# Nanobody variants against a gamma-butyrobetaine hydroxylase-like protein

The target was the gamma-butyrobetaine hydroxylase-like N-terminal domain-containing protein from Pseudomonadota.

Target sequence: MSSWPTEIRLSKDRRTLHVSFDDGASHALSAELLRVESPSAEVQGHGPTQKKTEPGKAEVEILSVEPVGHYAVKLTFDDMHDTGIFGWDYLRELGETGEAKMQAYLDALAAQGLSREPLRRR

Starting nanobody (numbered sequentially, not by an antibody scheme): QLQLVESGGGLVQAGGSLRLSCTASGSTRAQGWFRQGPGKEREFVAVIRRKKGIYYYVDSVKGRFTISRDNAKNTLYLQMNSLKSEDTAVYYCAAVDILYSSKMYWGKGTRVTVSS

Structure prediction before any mutation:
Amino acid sequence: MSSWPTEIRLSKDRRTLHVSFDDGASHALSAELLRVESPSAEVQGHGPTQKKTEPGKAEVEILSVEPVGHYAVKLTFDDMHDTGIFGWDYLRELGETGEAKMQAYLDALAAQGLSREPLRRR
Amino acid sequence: QLQLVESGGGLVQAGGSLRLSCTASGSTRAQGWFRQGPGKEREFVAVIRRKKGIYYYVDSVKGRFTISRDNAKNTLYLQMNSLKSEDTAVYYCAAVDILYSSKMYWGKGTRVTVSS
Repeated sequence: MSSWPTEIRLSKDRRTLHVSFDDGASHALSAELLRVESPSAEVQGHGPTQKKTEPGKAEVEILSVEPVGHYAVKLTFDDMHDTGIFGWDYLRELGETGEAKMQAYLDALAAQGLSREPLRRR
Repeated sequence: QLQLVESGGGLVQAGGSLRLSCTASGSTRAQGWFRQGPGKEREFVAVIRRKKGIYYYVDSVKGRFTISRDNAKNTLYLQMNSLKSEDTAVYYCAAVDILYSSKMYWGKGTRVTVSS
């Protein structure tokens, strides 16, 4: 079942994308969730077993939200990831399953000895 | 418009080192490097954010390349050590300006050739 967004709003700190749909559903999607679950081939690969578990994204910010036709938005992140095109059904999926997806991501990080915390230069 | 000028490319033997530089004409929120090898699509190499100095690398260069920035000179560096033939590419500087625009700005590129 497809529904249409009535609002897509980026928070002031650029770390939360708010999405409301015409059936009354409303979701707050973290920038980290959107970044690590980006539909881009750079993240998903060319098949379901090639998905990348990208560490260090806990402080990522969304720089822009650009419409793509009438069916999606393109998100640009401050790590220069700009290849993710998020369709409305996918945004709803992330809203409905986001906690489970984040937990699976955190488990994958732990299994690989990786951290969600970014590295820094001084 | 923000302008980016790269330098430091050249011919180097495998195992060697090069240091790329990129000077930006204004303040940036983030600066990074992409590269395009022969017959390949342009790929992300590294980025550093202005705030907190948070950085990322593509897996294939981790441990060999170091990104850094001189804020006083508004200049981005990429120190490339232990170079391999697969590092041969045109290296492009990229930036997002401090005004949080969606537009990424690109330099003209500097060629790096790693010979066997």

All structures and effects on binding are a model's predictions, presumably reasonable but not measured.

## 1. A95→Y

Binder A95, which only grazed target M80, was replaced by tyrosine. As a result of A95→Y, predicted affinity decreased, and the starting design remained the current lead. The mutant could not be placed reliably on the target, so its contacts offered no explanation, although the ring may have been too bulky.

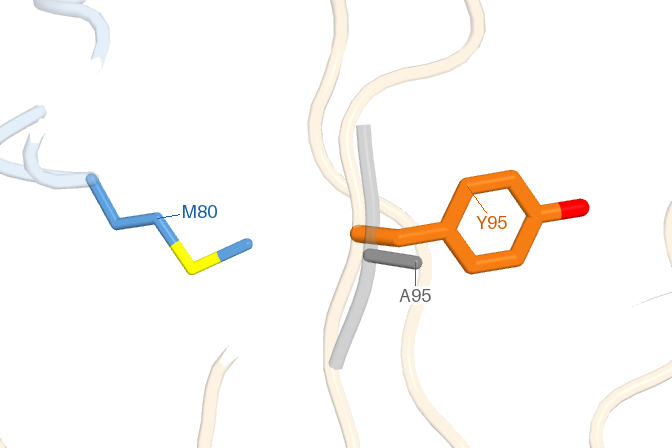
A95→Y beside target M80, with the old side chain in gray, the new one in orange and the target in blue. Here and below, any dashes link polar atoms that lie close in one sampled model; the text counts only contacts that most of the models share.

## 2. R49→G/Y56→K

Binder R49 formed a salt bridge with target D78, hydrogen-bonded to the E59 backbone and lay near R15. Binder Y56 rested against target G56, K57 and D79, hydrogen-bonding to the G56 backbone. The model output for R49→G/Y56→K was severely impaired binding, and the pair was dropped. No dependable complex emerged. Stripping away these loop contacts was a plausible cause, but the two swaps could not be separated.

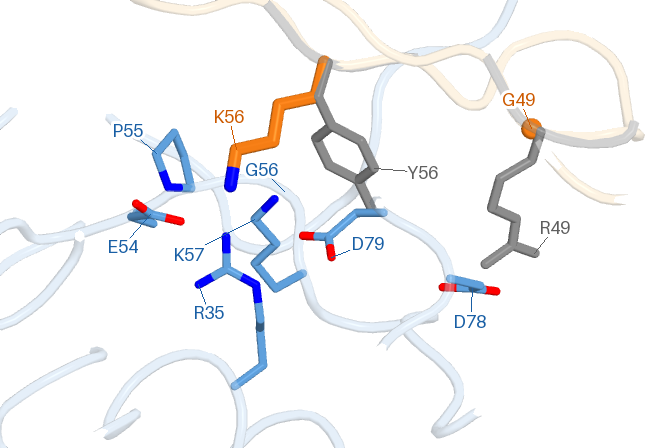
R49→G/Y56→K laid onto the earlier design's pose, with target residues including G56, K57, D78 and D79.

## 3. K52→S/M104→R

Binder K52 paired with target E59 but sat near the like charges of R15 and R120, while binder M104 touched target M80. K52→S/M104→R was predicted to leave the nanobody binding more tightly, and this mutant became the current lead. S52 only brushed target R120 and R121. R104 kept the M80 contact and added a salt bridge to target D82, and binder I54 reached target R120. Reduced repulsion and the new charge pair may both have helped, though neither swap was tested alone.

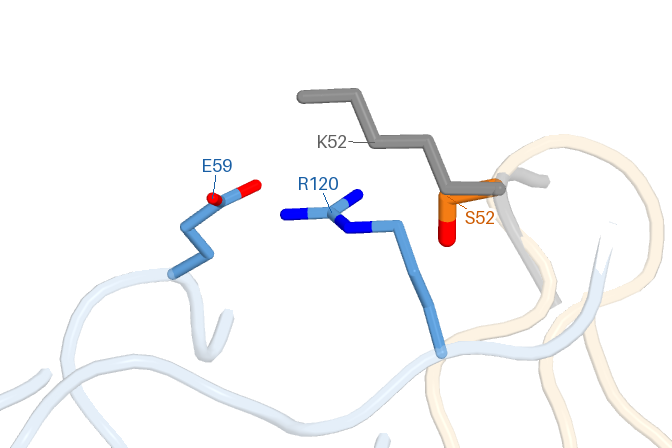
K52→S with target E59 and R120.

## 4. G53→L/Y56→H

Binder G53 shared a backbone hydrogen bond with target R121, and binder Y56 lay against target G56, K57 and D79. Mutant G53→L/Y56→H was computed to be roughly affinity-preserving and was not adopted. L53 kept the backbone bond and also leaned against R121. H56 still touched G56 and K57, but hydrogen-bonded to K57 instead of G56 and lost D79. Either both swaps were tolerated or their effects cancelled.

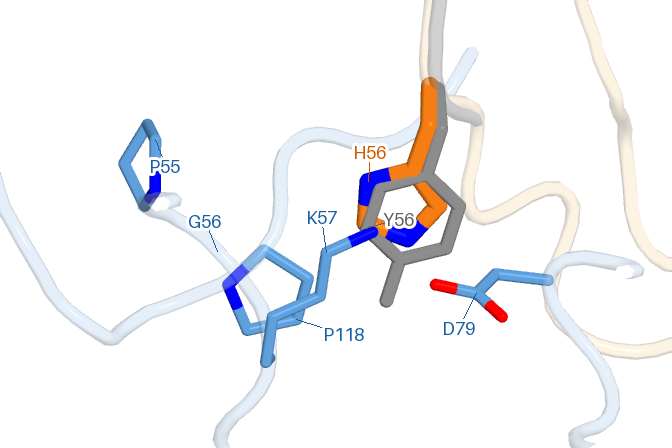
Y56→H with target P55, G56, K57, D79 and P118.

## 5. I54→F

Binder I54 nestled against target E59, P118 and R120. With I54→F, modelled affinity fell sharply, and the current lead stood. F54 touched the same residues, while binder Y56 gained target P118 and binder S102 lost target S64. These shifts hardly explained so large a penalty, but the flat ring may have fitted poorly in the space isoleucine had filled.

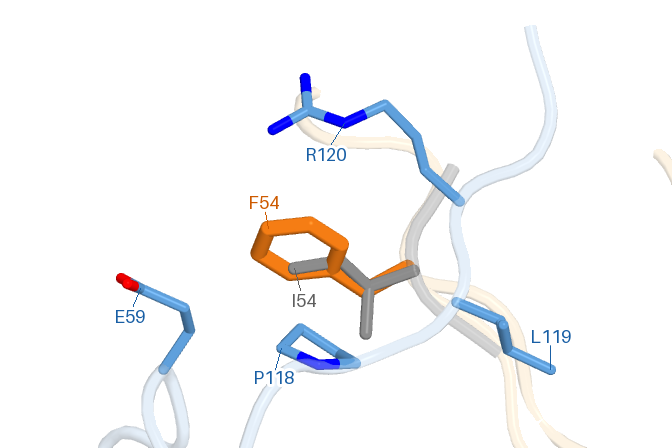
I54→F with target E59, P118, L119 and R120.

## 6. Y56→V

Binder Y56, which contacted target G56, K57 and D79, was next exchanged alone. For Y56→V, the model indicated greatly impaired binding, and tyrosine was retained. The mutant's position on the target was uncertain. Since histidine had been tolerated in mutant 4, whereas the lysine and valine mutants fared badly, this site probably favored an aromatic ring able to hydrogen-bond.

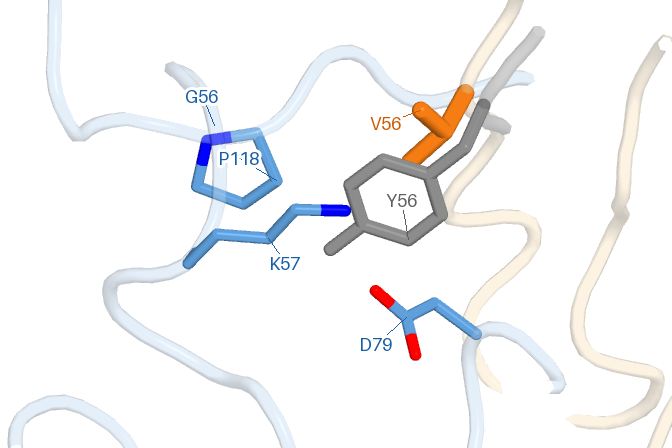
Y56→V with target G56, K57, D79 and P118.

## 7. Y55→L

Binder Y55 made a backbone hydrogen bond with target L119 and lay along the strand from L119 to R121. Y55→L was expected to leave the nanobody binding less tightly and was set aside. L55 held the backbone bond but no longer reached target R120. Hydrogen bonds from binder Y57 and I67 to target R121 also disappeared, as did the contact of binder S102 with target S64. The ring may have both covered the strand and positioned R121 for its other partners.

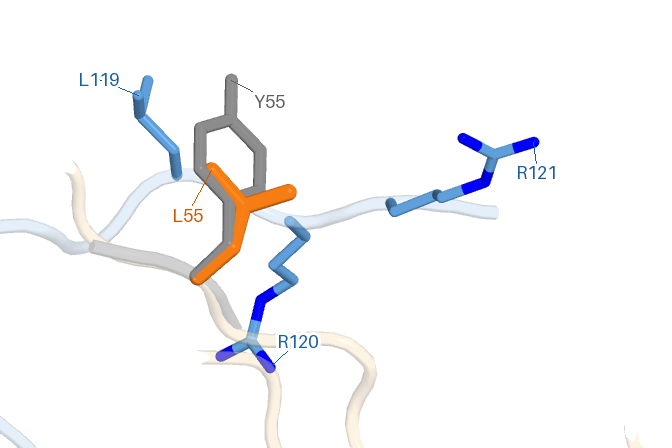
Y55→L with target L119, R120 and R121.

## 8. R29→K

Binder R29 formed a salt bridge with target E61, touched L63 and sat near the positive R14. R29→K was classed as approximately affinity-preserving in the prediction, so the current lead was unchanged. K29 kept the salt bridge but was no longer close to R14 or L63. Less repulsion may have offset the lost packing.

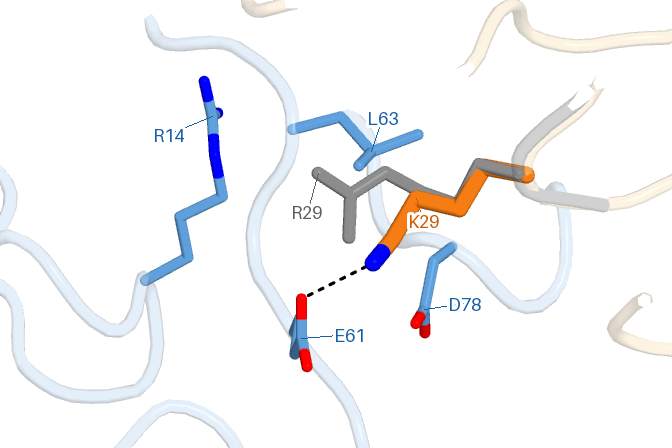
R29→K with target R14, E61, L63 and D78.

## 9. R49→K

Binder R49 engaged target D78 and the E59 backbone, with target R15 nearby. As a result of R49→K, predicted affinity increased greatly, and this mutant became the current lead. K49 preserved the salt bridge and hydrogen bond without the close approach to R15, and binder I98 gained contact with target R14. Lysine's more compact charged group probably satisfied D78 with less repulsion from the neighboring arginine.

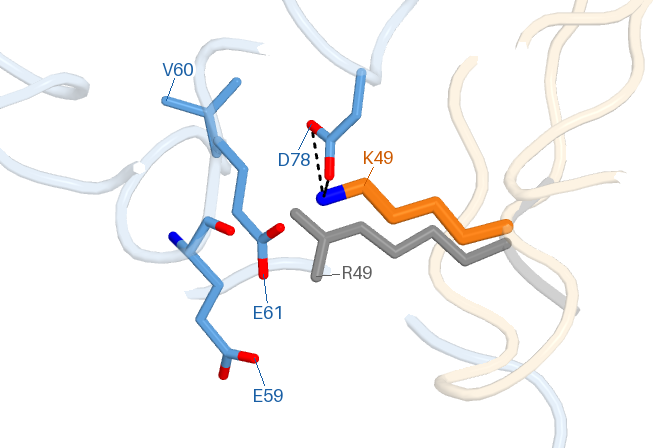
R49→K with target E59, V60, E61 and D78.

## 10. V96→I

In the current lead, binder V96 touched the hydrophobic target residues L63 and M80. The model output for V96→I was essentially unaltered binding, and valine stayed. I96 had the same partners, suggesting room for an extra methyl group. Elsewhere, binder S101 gained a hydrogen bond to target R14, while binder R29 lost its salt bridge to E61, K49 its bond to E59 and I98 its contact with R14.

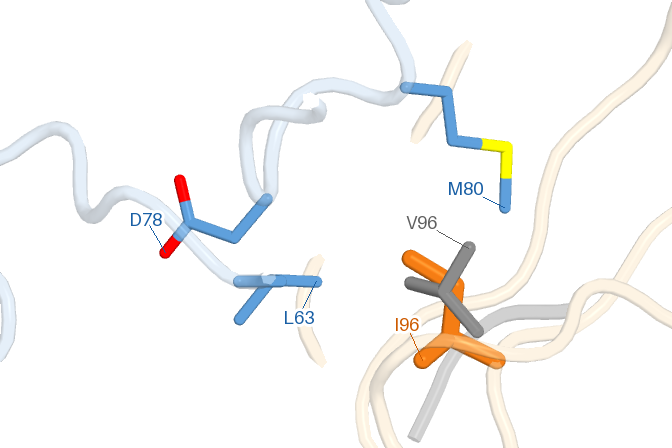
V96→I with target L63, D78 and M80.

## 11. R104→Y

Binder R104 lay against target M80, hydrogen-bonded to its backbone and paired with D82. According to the prediction, R104→Y left the nanobody binding less tightly, so arginine was kept. Y104 retained the hydrogen bond and touched target T76, M80 and D82, but could not form the salt bridge. Target M80 gained binder F44 and lost V96, and binder I98 left target R14. Broader packing apparently did not replace the charge pair.

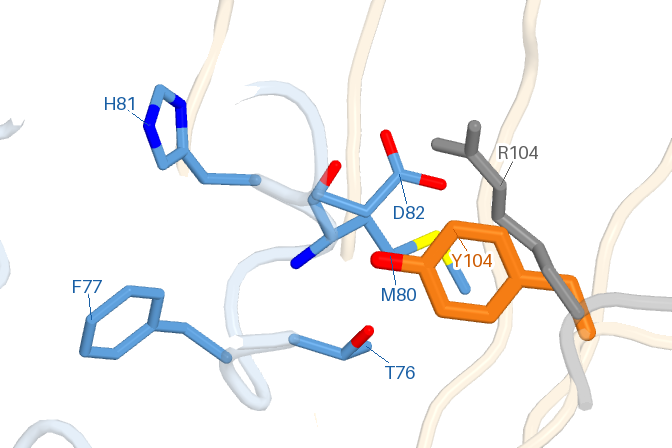
R104→Y with target T76, F77, M80, H81 and D82.

## 12. I54→L

Binder I54, in contact with target E59, P118 and R120, was replaced by its isomer. I54→L was modelled as strongly affinity-lowering and was discarded. L54 met the same residues. The backbone of binder S52 gained a hydrogen bond to target R120, while binder Y56 lost its bond to target G56. Together with mutant 5, this suggested that isoleucine's β-branched shape mattered beyond its hydrophobicity.

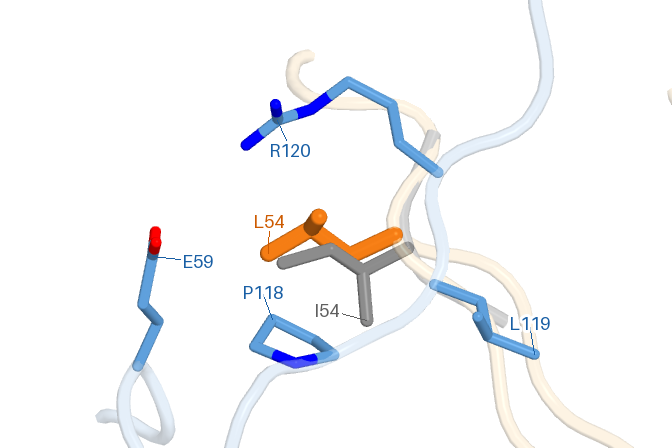
I54→L with target E59, P118, L119 and R120.

## 13. Y55→I

Binder Y55 covered target L119, R120 and R121. Following Y55→I, computed affinity dropped steeply, and the current lead was retained. I55 kept the backbone bond to L119 but lost R120, and binder Y57 no longer hydrogen-bonded to R121. Leucine had caused these losses too, so both aliphatic side chains probably lacked the reach of tyrosine.

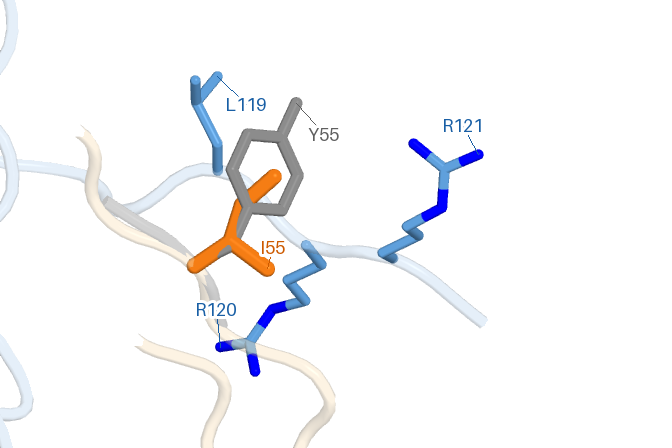
Y55→I with target L119, R120 and R121.

## 14. R29→F/G53→E

Binder R29 paired with target E61 and touched L63 near R14, while binder G53 bonded to the target R121 backbone. For R29→F/G53→E, the model returned much poorer binding, and neither swap was kept. F29 contacted target L63 and D78 but gave up the salt bridge. E53 kept the backbone bond and rested against R121, and binder K49 lost its bond to target E59. The cause remained unclear, since the swaps were not isolated and mutant 10 had shed the same salt bridge and hydrogen bond without penalty.

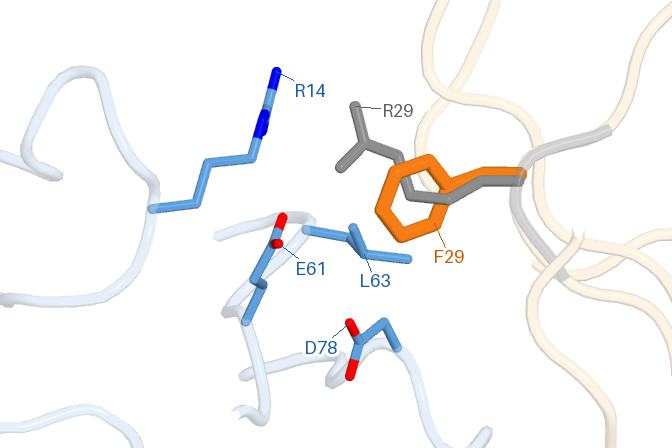
R29→F with target R14, E61, L63 and D78.

## 15. S101→V

Binder S101 had no consistent partner on the target. S101→V was predicted to leave the nanobody binding more tightly, and this mutant became the current lead. V101 settled against L63 on a target strand. This hydrophobic contact apparently outweighed the loss of binder K49's bond to target E59, V96's contact with target M80 and I98's with target R14.

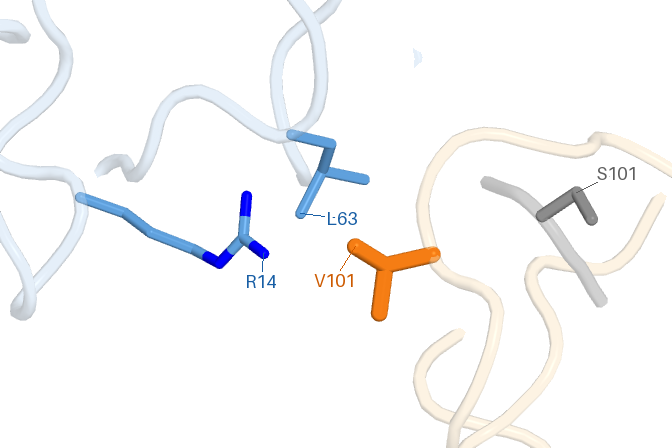
S101→V with target R14 and L63, the old binder laid onto the new pose.

## 16. S52→Y

Binder S52 made only glancing contact with target R120 and R121. Mutant S52→Y was computed to be affinity-lowering and was not carried forward. Y52 lay against R120, binder K49 regained its bond to target E59, and binder K51 formed a salt bridge with target E61. These added contacts did not explain the decline.

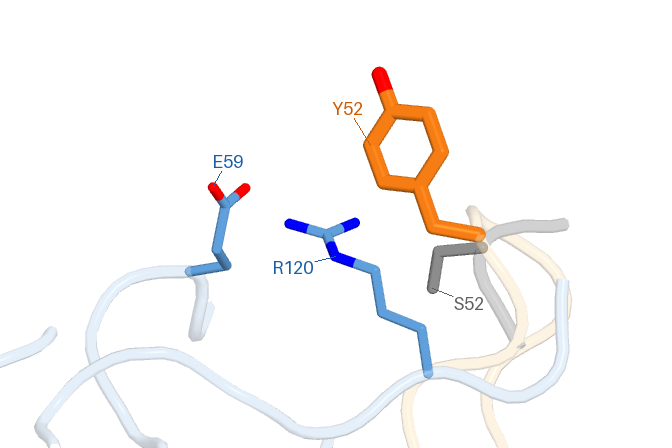
S52→Y with target E59 and R120.

## Final design and target preferences

Mutant 15, carrying R49→K/K52→S/S101→V/M104→R, ranked highest. Its interface was confidently modelled, and its predicted binding was far better than that of the starting design.

Final sequence: QLQLVESGGGLVQAGGSLRLSCTASGSTRAQGWFRQGPGKEREFVAVIKRKSGIYYYVDSVKGRFTISRDNAKNTLYLQMNSLKSEDTAVYYCAAVDILYVSKRYWGKGTRVTVSS

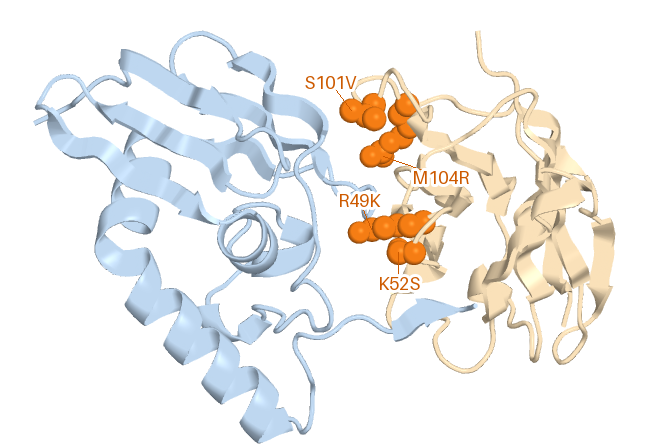
The final complex, with the target in pale blue, the binder in pale orange and side chains that differ from the start as orange spheres.

The predictions favored a binder whose backbone at positions 53 and 55 paired with the target strand from L119 to R121, supported by binder I48, Y57 and I67 around R121. This segment was selective, preferring isoleucine at 54, tyrosine at 55 and a hydrogen-bonding aromatic ring at 56. Hydrophobic side chains suited target M80, which was met by binder F34, V47 and A94, and target L63, which was met by binder V96 and V101.

Positive charge was favored where it reached a target carboxylate: lysine at binder 49 for D78, arginine at 104 for D82, and either at 29 for E61. At binder 52, near target R15 and R120, the best-ranked designs carried a small, neutral serine.

The predictions argued against tyrosine at binder 52, 95 or 104, leucine or phenylalanine at 54, aliphatic replacements at 55 or 56, and arginine in place of lysine at 49. Additional contacts alone did not ensure better predicted binding.